The target is a DUF2314 domain-containing protein from bacteria.

Target sequence: MLSSAVARNDAFPDTFKIPSKERRSSLERGEAVQLLFDIETREAGKLIDRGIDRMWVIVIAVLPRGYQGVLDSDPGTAENLKLFRGDLIEFGPDHICKVDQPPEEFLKKEYGEYFQ

Starting minibinder: NAIKKAIKELEKLFKEAQELFETSISDVLFKAYNKAVVASKKAIKNGAPVEQLKSFIKTAKAILKEAKKTAKKNKSPYDEYKKKLAQ

Folding the sequences together gives this model.
């Protein structure tokens, strides 16, 4: 499940910063975002912790109310997510905690099925 | 001068911790980090004695140690690409 980056910024303004609303609302295909995934850490099947997994997602489509992207991470300990690198993720501007622009070379090499 | 030195040490530790908290981390540990940052800033603003700043340094070091244990759990092709460019 995705967490709201806006809500987390509101709760922890000194230590959790996010891009402006304008930046998060104006993304284009090929930009990268970090999203917040709620995770559970279990030991021998028992819940021992909850946390946030910050993972990169590459925008492949701009939608009327948000974005569709491809997951650029293999979650290490996020057993409750059942996510894999390459999975398609839909998200909105309020989910975005970081934005970056990967070079064209990286996009073509790692995500060539989406980028020429 | 002792106070200024302690403030600089705290700022260094928090900068290092912030970099680790931009990865996967537990909520318990992140909340402890946030509480330490907020309390440290307030104490500095209010002219806290050096002994209180040293206590914050000890707390920051403990948080940083625990954060390092969790910072290497995910693999990201984009993060790896960026690390190669920085070298």

All structures and binding outcomes here come from computation rather than experiment.

## Design 1: N34D and P77E

This variant is predicted to associate more readily than the starting binder and becomes the reference, the best design so far. In helix 2, D34 keeps the asparagine's packing on target F12 and T15 and its hydrogen bond to T15. In helix 4, E77 adds backbone hydrogen bonding to target D72, although it brings like charge near target E110. Replacing proline frees a backbone NH, which may explain the gain, but neither substitution is tested alone.

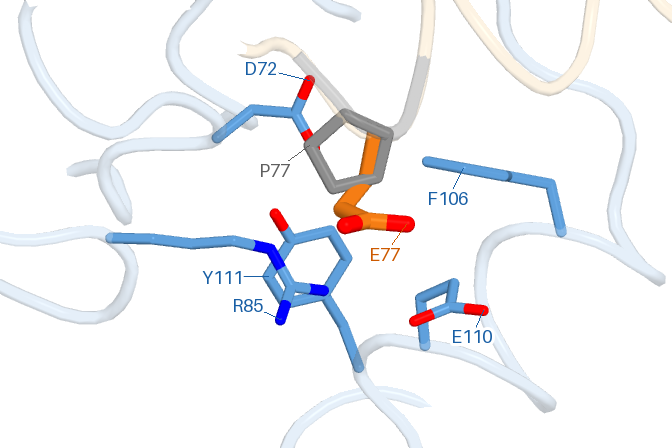
P77E near target D72, R85, F106 and E110, with the old side chain gray, the new one orange and target residues blue. Throughout, dashed lines are the polar contacts of just the one model drawn; only those that persist from model to model count as bonds in the text.

## Design 2: F30Y

With F30Y, the binder is expected to bind more strongly, and the substitution joins the reference. This helix 2 ring still packs on target F12 and T15, trades R8 for F16, and now hydrogen bonds to the side chain and backbone of T15. Tyrosine's hydroxyl plausibly suits a loop that offers polar groups among its aromatic rings.

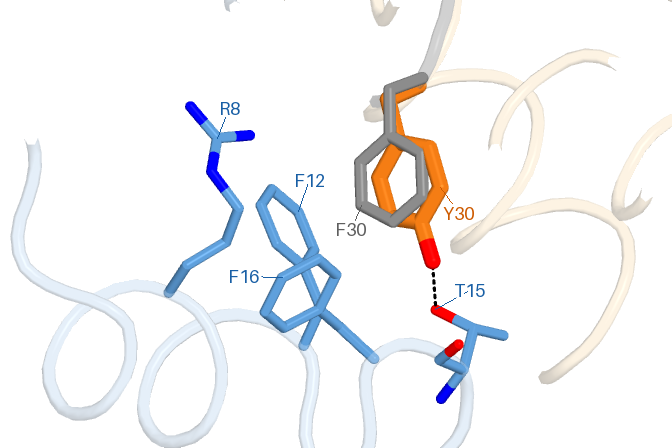
F30Y with target R8, F12, T15 and F16.

## Design 3: E22I and K82E

The target is predicted to find this variant a far looser partner, so the reference stands. In helix 1, isoleucine gives up E22's salt bridges to target R54 and K98. In helix 4, K82E turns a salt bridge with target D100 into a like-charge approach. Both remove complementary charge, and their shares of the loss cannot be separated.

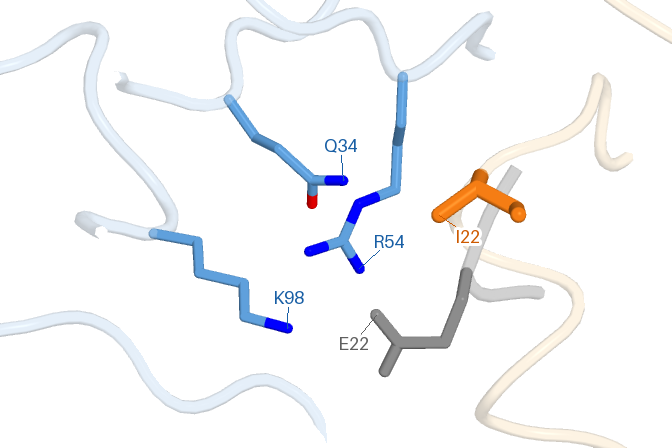
E22I with target Q34, R54 and K98.

## Design 4: D27H and Y30M

The modelled interaction is greatly weakened, and both substitutions are dropped. In helix 2, H27 keeps the backbone pairing with target R50 but replaces the salt bridge to target R8 with a hydrogen bond. M30 packs on target R8, F12 and F16 but loses tyrosine's hydrogen bonds to T15. Losing those bonds is a plausible cost, though the bulkier histidine may also contribute.

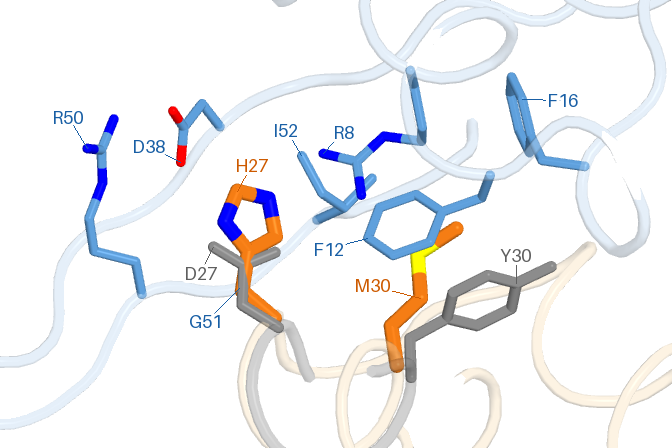
D27H and Y30M with target R8, F12, F16, R50 and I52.

## Design 5: D27Q

The D27Q variant is predicted to associate less readily than the reference and is set aside. Glutamine still packs on target R50 but loses both the backbone pairing with it and the salt bridge to target R8. The longer side chain may fit poorly where helix 2 meets the target's strand.

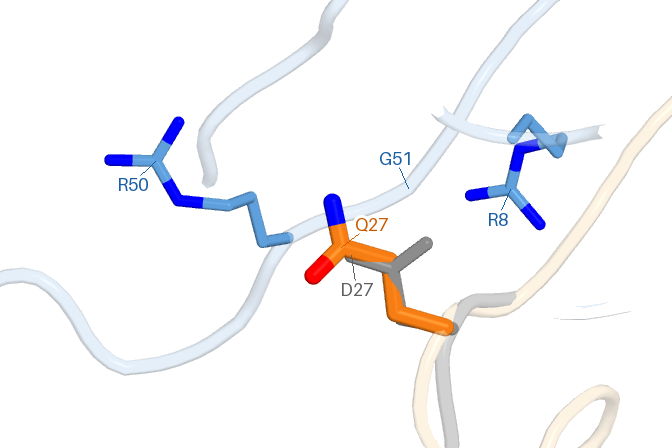
D27Q with target R8, R50 and G51.

## Design 6: A17I

A17I is expected to make the binder bind more strongly, and it is carried forward. Neither alanine nor isoleucine at this helix 1 position makes steady contact with the target, so the contacts do not explain the gain. Better packing within the binder is one possibility.

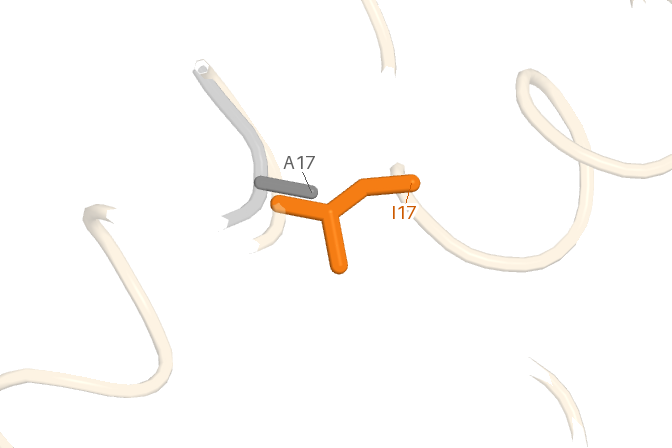
A17I, with no target residue close enough to be drawn.

## Design 7: D34E

With D34E, the target is predicted to find the binder a looser partner, so aspartate stays. Glutamate keeps the contacts with target F12 and T15 and adds a hydrogen bond to the T15 backbone. However, its extra reach brings negative charge close to target D14, and repulsion may outweigh the added bond.

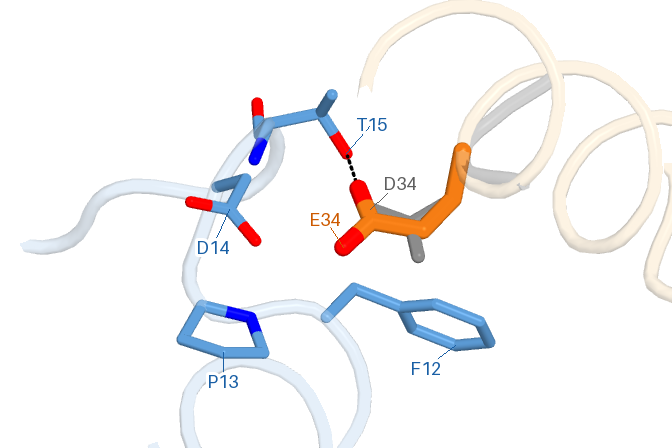
D34E with target F12, D14 and T15.

## Design 8: Q18H

In the Q18H variant, the computed interaction is essentially preserved, and the reference is unchanged. In helix 1 of the reference, Q18 has no steady target contact, and histidine only grazes target T15. The position seems too peripheral for this exchange to matter.

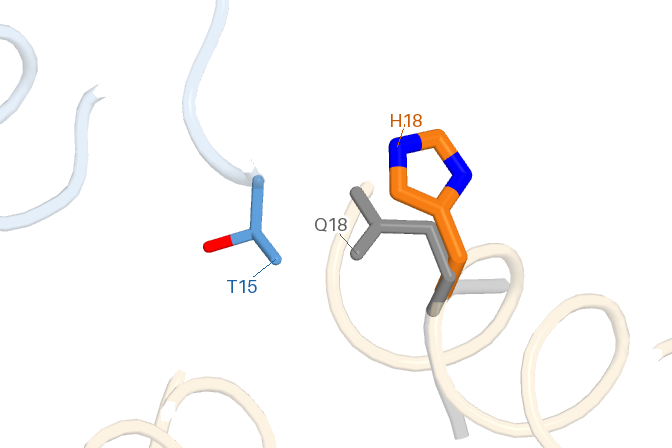
Q18H with target T15.

## Design 9: F21D

The F21D variant is predicted to associate far less readily and is discarded. The backbone of F21, in helix 1, hydrogen bonds to target R54. Aspartate loses that bond and only brushes target R8, while binder I25 and Y30 lose their contacts with target R54 and F16, respectively. The ring may be supporting the shape of the binding surface.

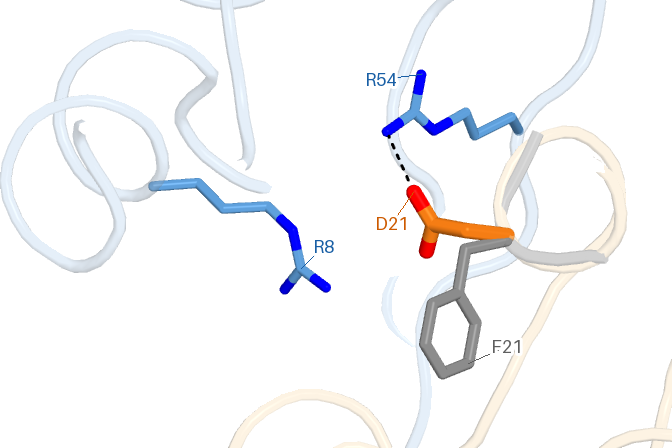
F21D with target R8 and R54.

## Design 10: V28I

With V28I, the binder is expected to bind about as strongly, and valine is retained. Both helix 2 residues pack on target D49 and hydrogen bond to it through their own backbone. The extra methyl group appears to be tolerated without adding anything.

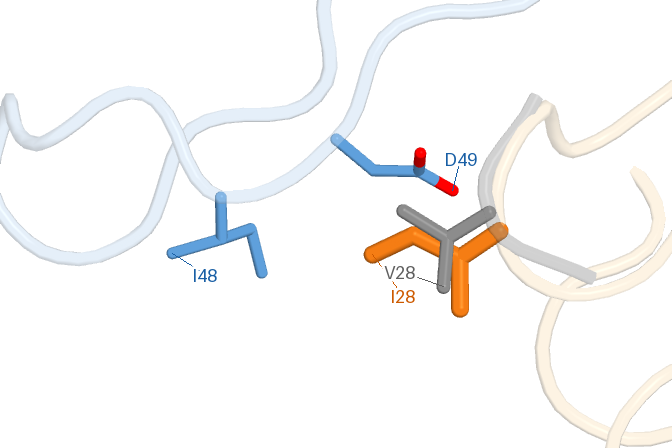
V28I with target I48 and D49.

## Design 11: E22L and Y78R

The target is predicted to find this variant a much looser partner, and neither substitution is kept. E22 makes only glancing contact in the current reference, as does leucine. In helix 4, Y78 packs on target W56, P102 and F106 and hydrogen bonds to D72 and D100. Arginine holds none of these contacts, and the binder shifts on the target. Losing the aromatic anchor is the likelier cause, although it is not isolated.

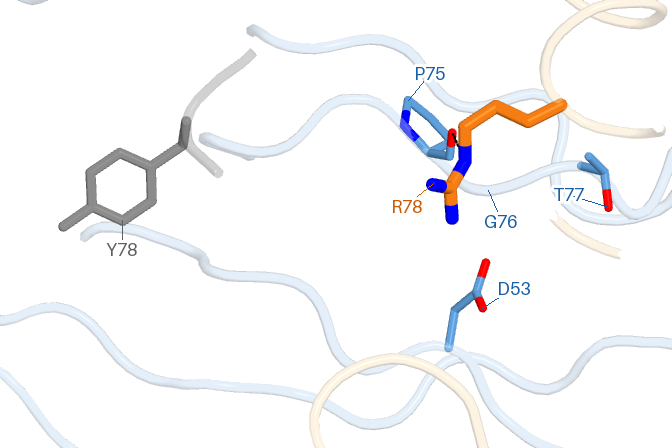
Y78R with target D53, P75, G76 and T77, the old binder laid onto the new pose.

## Design 12: F21L

The modelled interaction is weakened by F21L, so phenylalanine stays. Leucine barely reaches target R54 and loses the backbone hydrogen bond to it. The predicted penalty is smaller than with aspartate, suggesting that a hydrophobic side chain only partly replaces the ring's support.

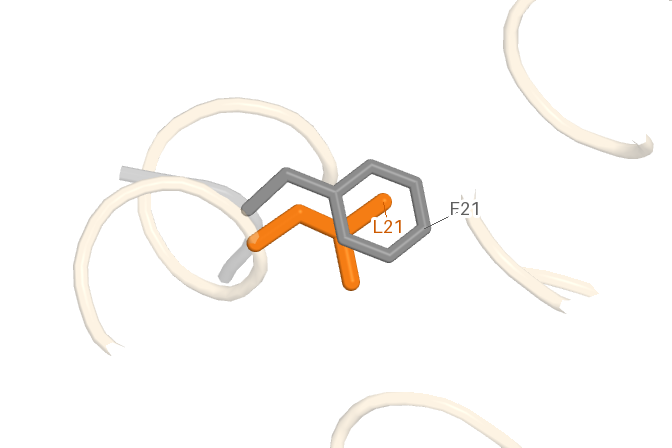
F21L, with no target residue close enough to be drawn.

## Design 13: K73L and S76Y

This variant is predicted to associate less readily, and the reference holds. Both positions lie in the loop before helix 4. K73 only grazes target G76, and leucine makes no steady contact. Y76 trades serine's hydrogen bond to target D72 for packing on M55, W56 and S73 and a bond to the R54 backbone. Binder N74 meanwhile loses its contacts with target R54 and M55. The ring may displace this neighbor, but K73L could also contribute.

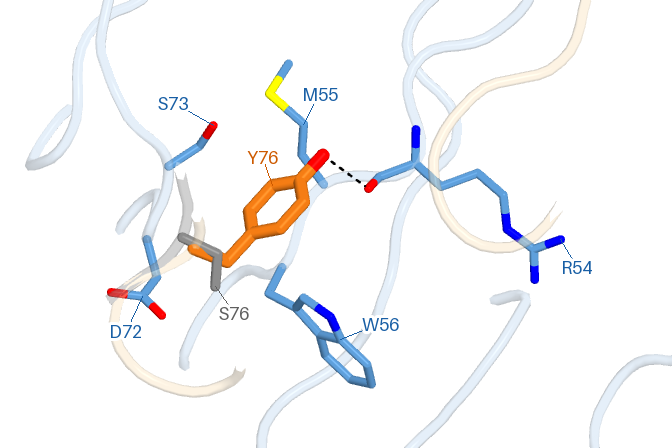
S76Y with target R54, M55, W56, D72 and S73.

## Design 14: E77H

With E77H, the binder is expected to bind about as strongly, and glutamate remains. Histidine keeps the backbone bonding to target D72, gains a hydrogen bond to R85 and removes the like charge near E110, but loses packing on F106. These changes may cancel, or the backbone may matter more here than the side chain.

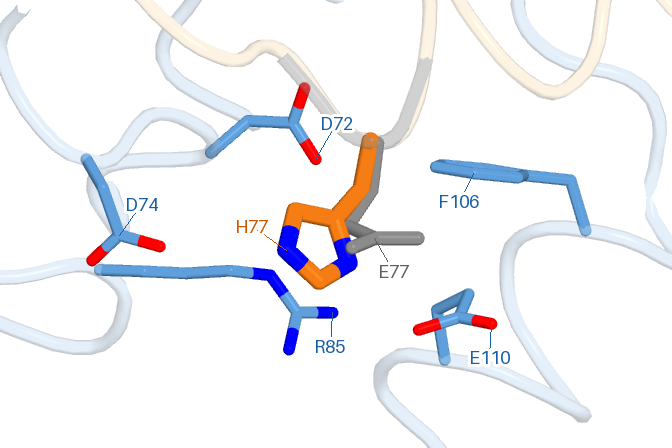
E77H with target D72, R85, F106 and E110.

## Design 15: D34I

D34I is predicted to make the binder a far looser partner for the target and is not adopted. Isoleucine packs on target F12 and T15, but its side chain cannot hydrogen bond to T15. Binder Y30 also loses its hold on target F16, and F21 its bond to target R54. Together with D34E, this suggests a need for a short, polar side chain.

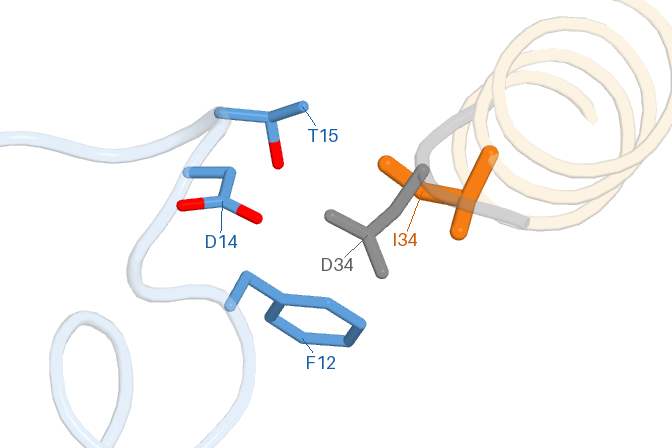
D34I with target F12, D14 and T15.

## Design 16: D27N

In the D27N variant, the computed interaction is roughly preserved, so the reference keeps aspartate. Asparagine replaces the salt bridge to target R8 with a hydrogen bond and retains the backbone pairing with target R50. Since glutamine loses that pairing and fares worse, length seems to matter more than charge.

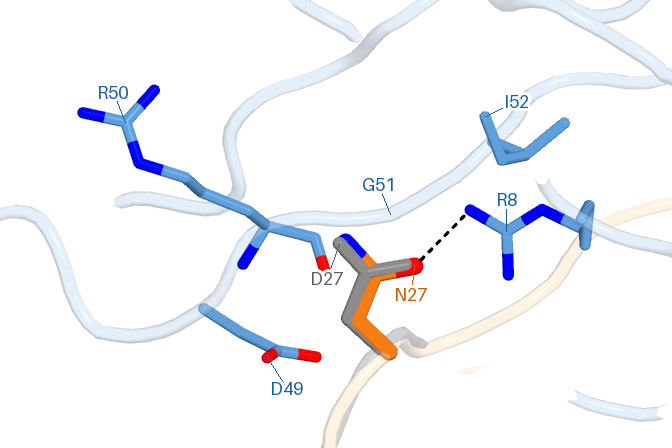
D27N with target R8, D49, R50 and I52.

## The best design and what the target favors

Design 6 is the best overall. It carries A17I, F30Y, N34D and P77E and is predicted to bind far better than the starting binder, with a confidently modelled interface.

Final sequence: NAIKKAIKELEKLFKEIQELFETSISDVLYKAYDKAVVASKKAIKNGAPVEQLKSFIKTAKAILKEAKKTAKKNKSEYDEYKKKLAQ

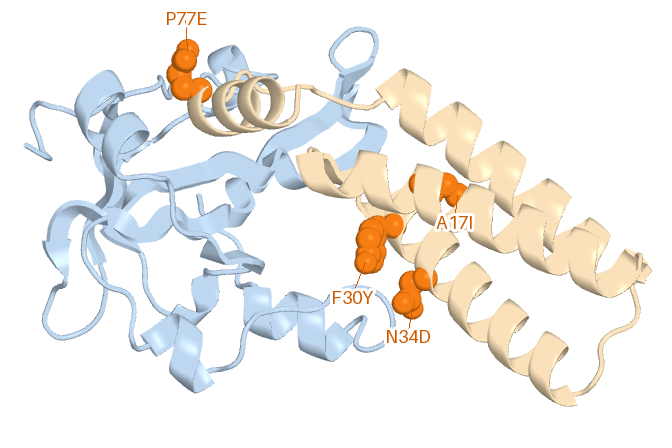
The final complex, with the target pale blue, the binder pale orange and side chains that differ from the start as orange spheres.

Along the target's strand from D49 to R54, the predictions favor preserving the backbone hydrogen bonds made by binder positions 21, 23, 25, 27 and 28. They prefer phenylalanine at 21 over leucine or aspartate, and aspartate or asparagine at 27 over glutamine. Isoleucine is favored at 17, despite making no steady contact.

Against the target loop from F12 to F16, they favor tyrosine at binder position 30 and a short hydrogen-bonding residue such as aspartate at 34. Both a hydrophobe at 34 and a longer acid reaching toward target D14 fare worse.

For the rest of the interface, the evidence comes mostly from paired substitutions and is less certain. The predictions favor a small polar residue at binder position 76, and glutamate or histidine at 77 with its backbone bonded to target D72. They also favor keeping binder Y78 against target W56, P102 and F106, and binder K82 opposite target D100, while avoiding a bulky ring at 76, arginine at 78 and an acid at 82.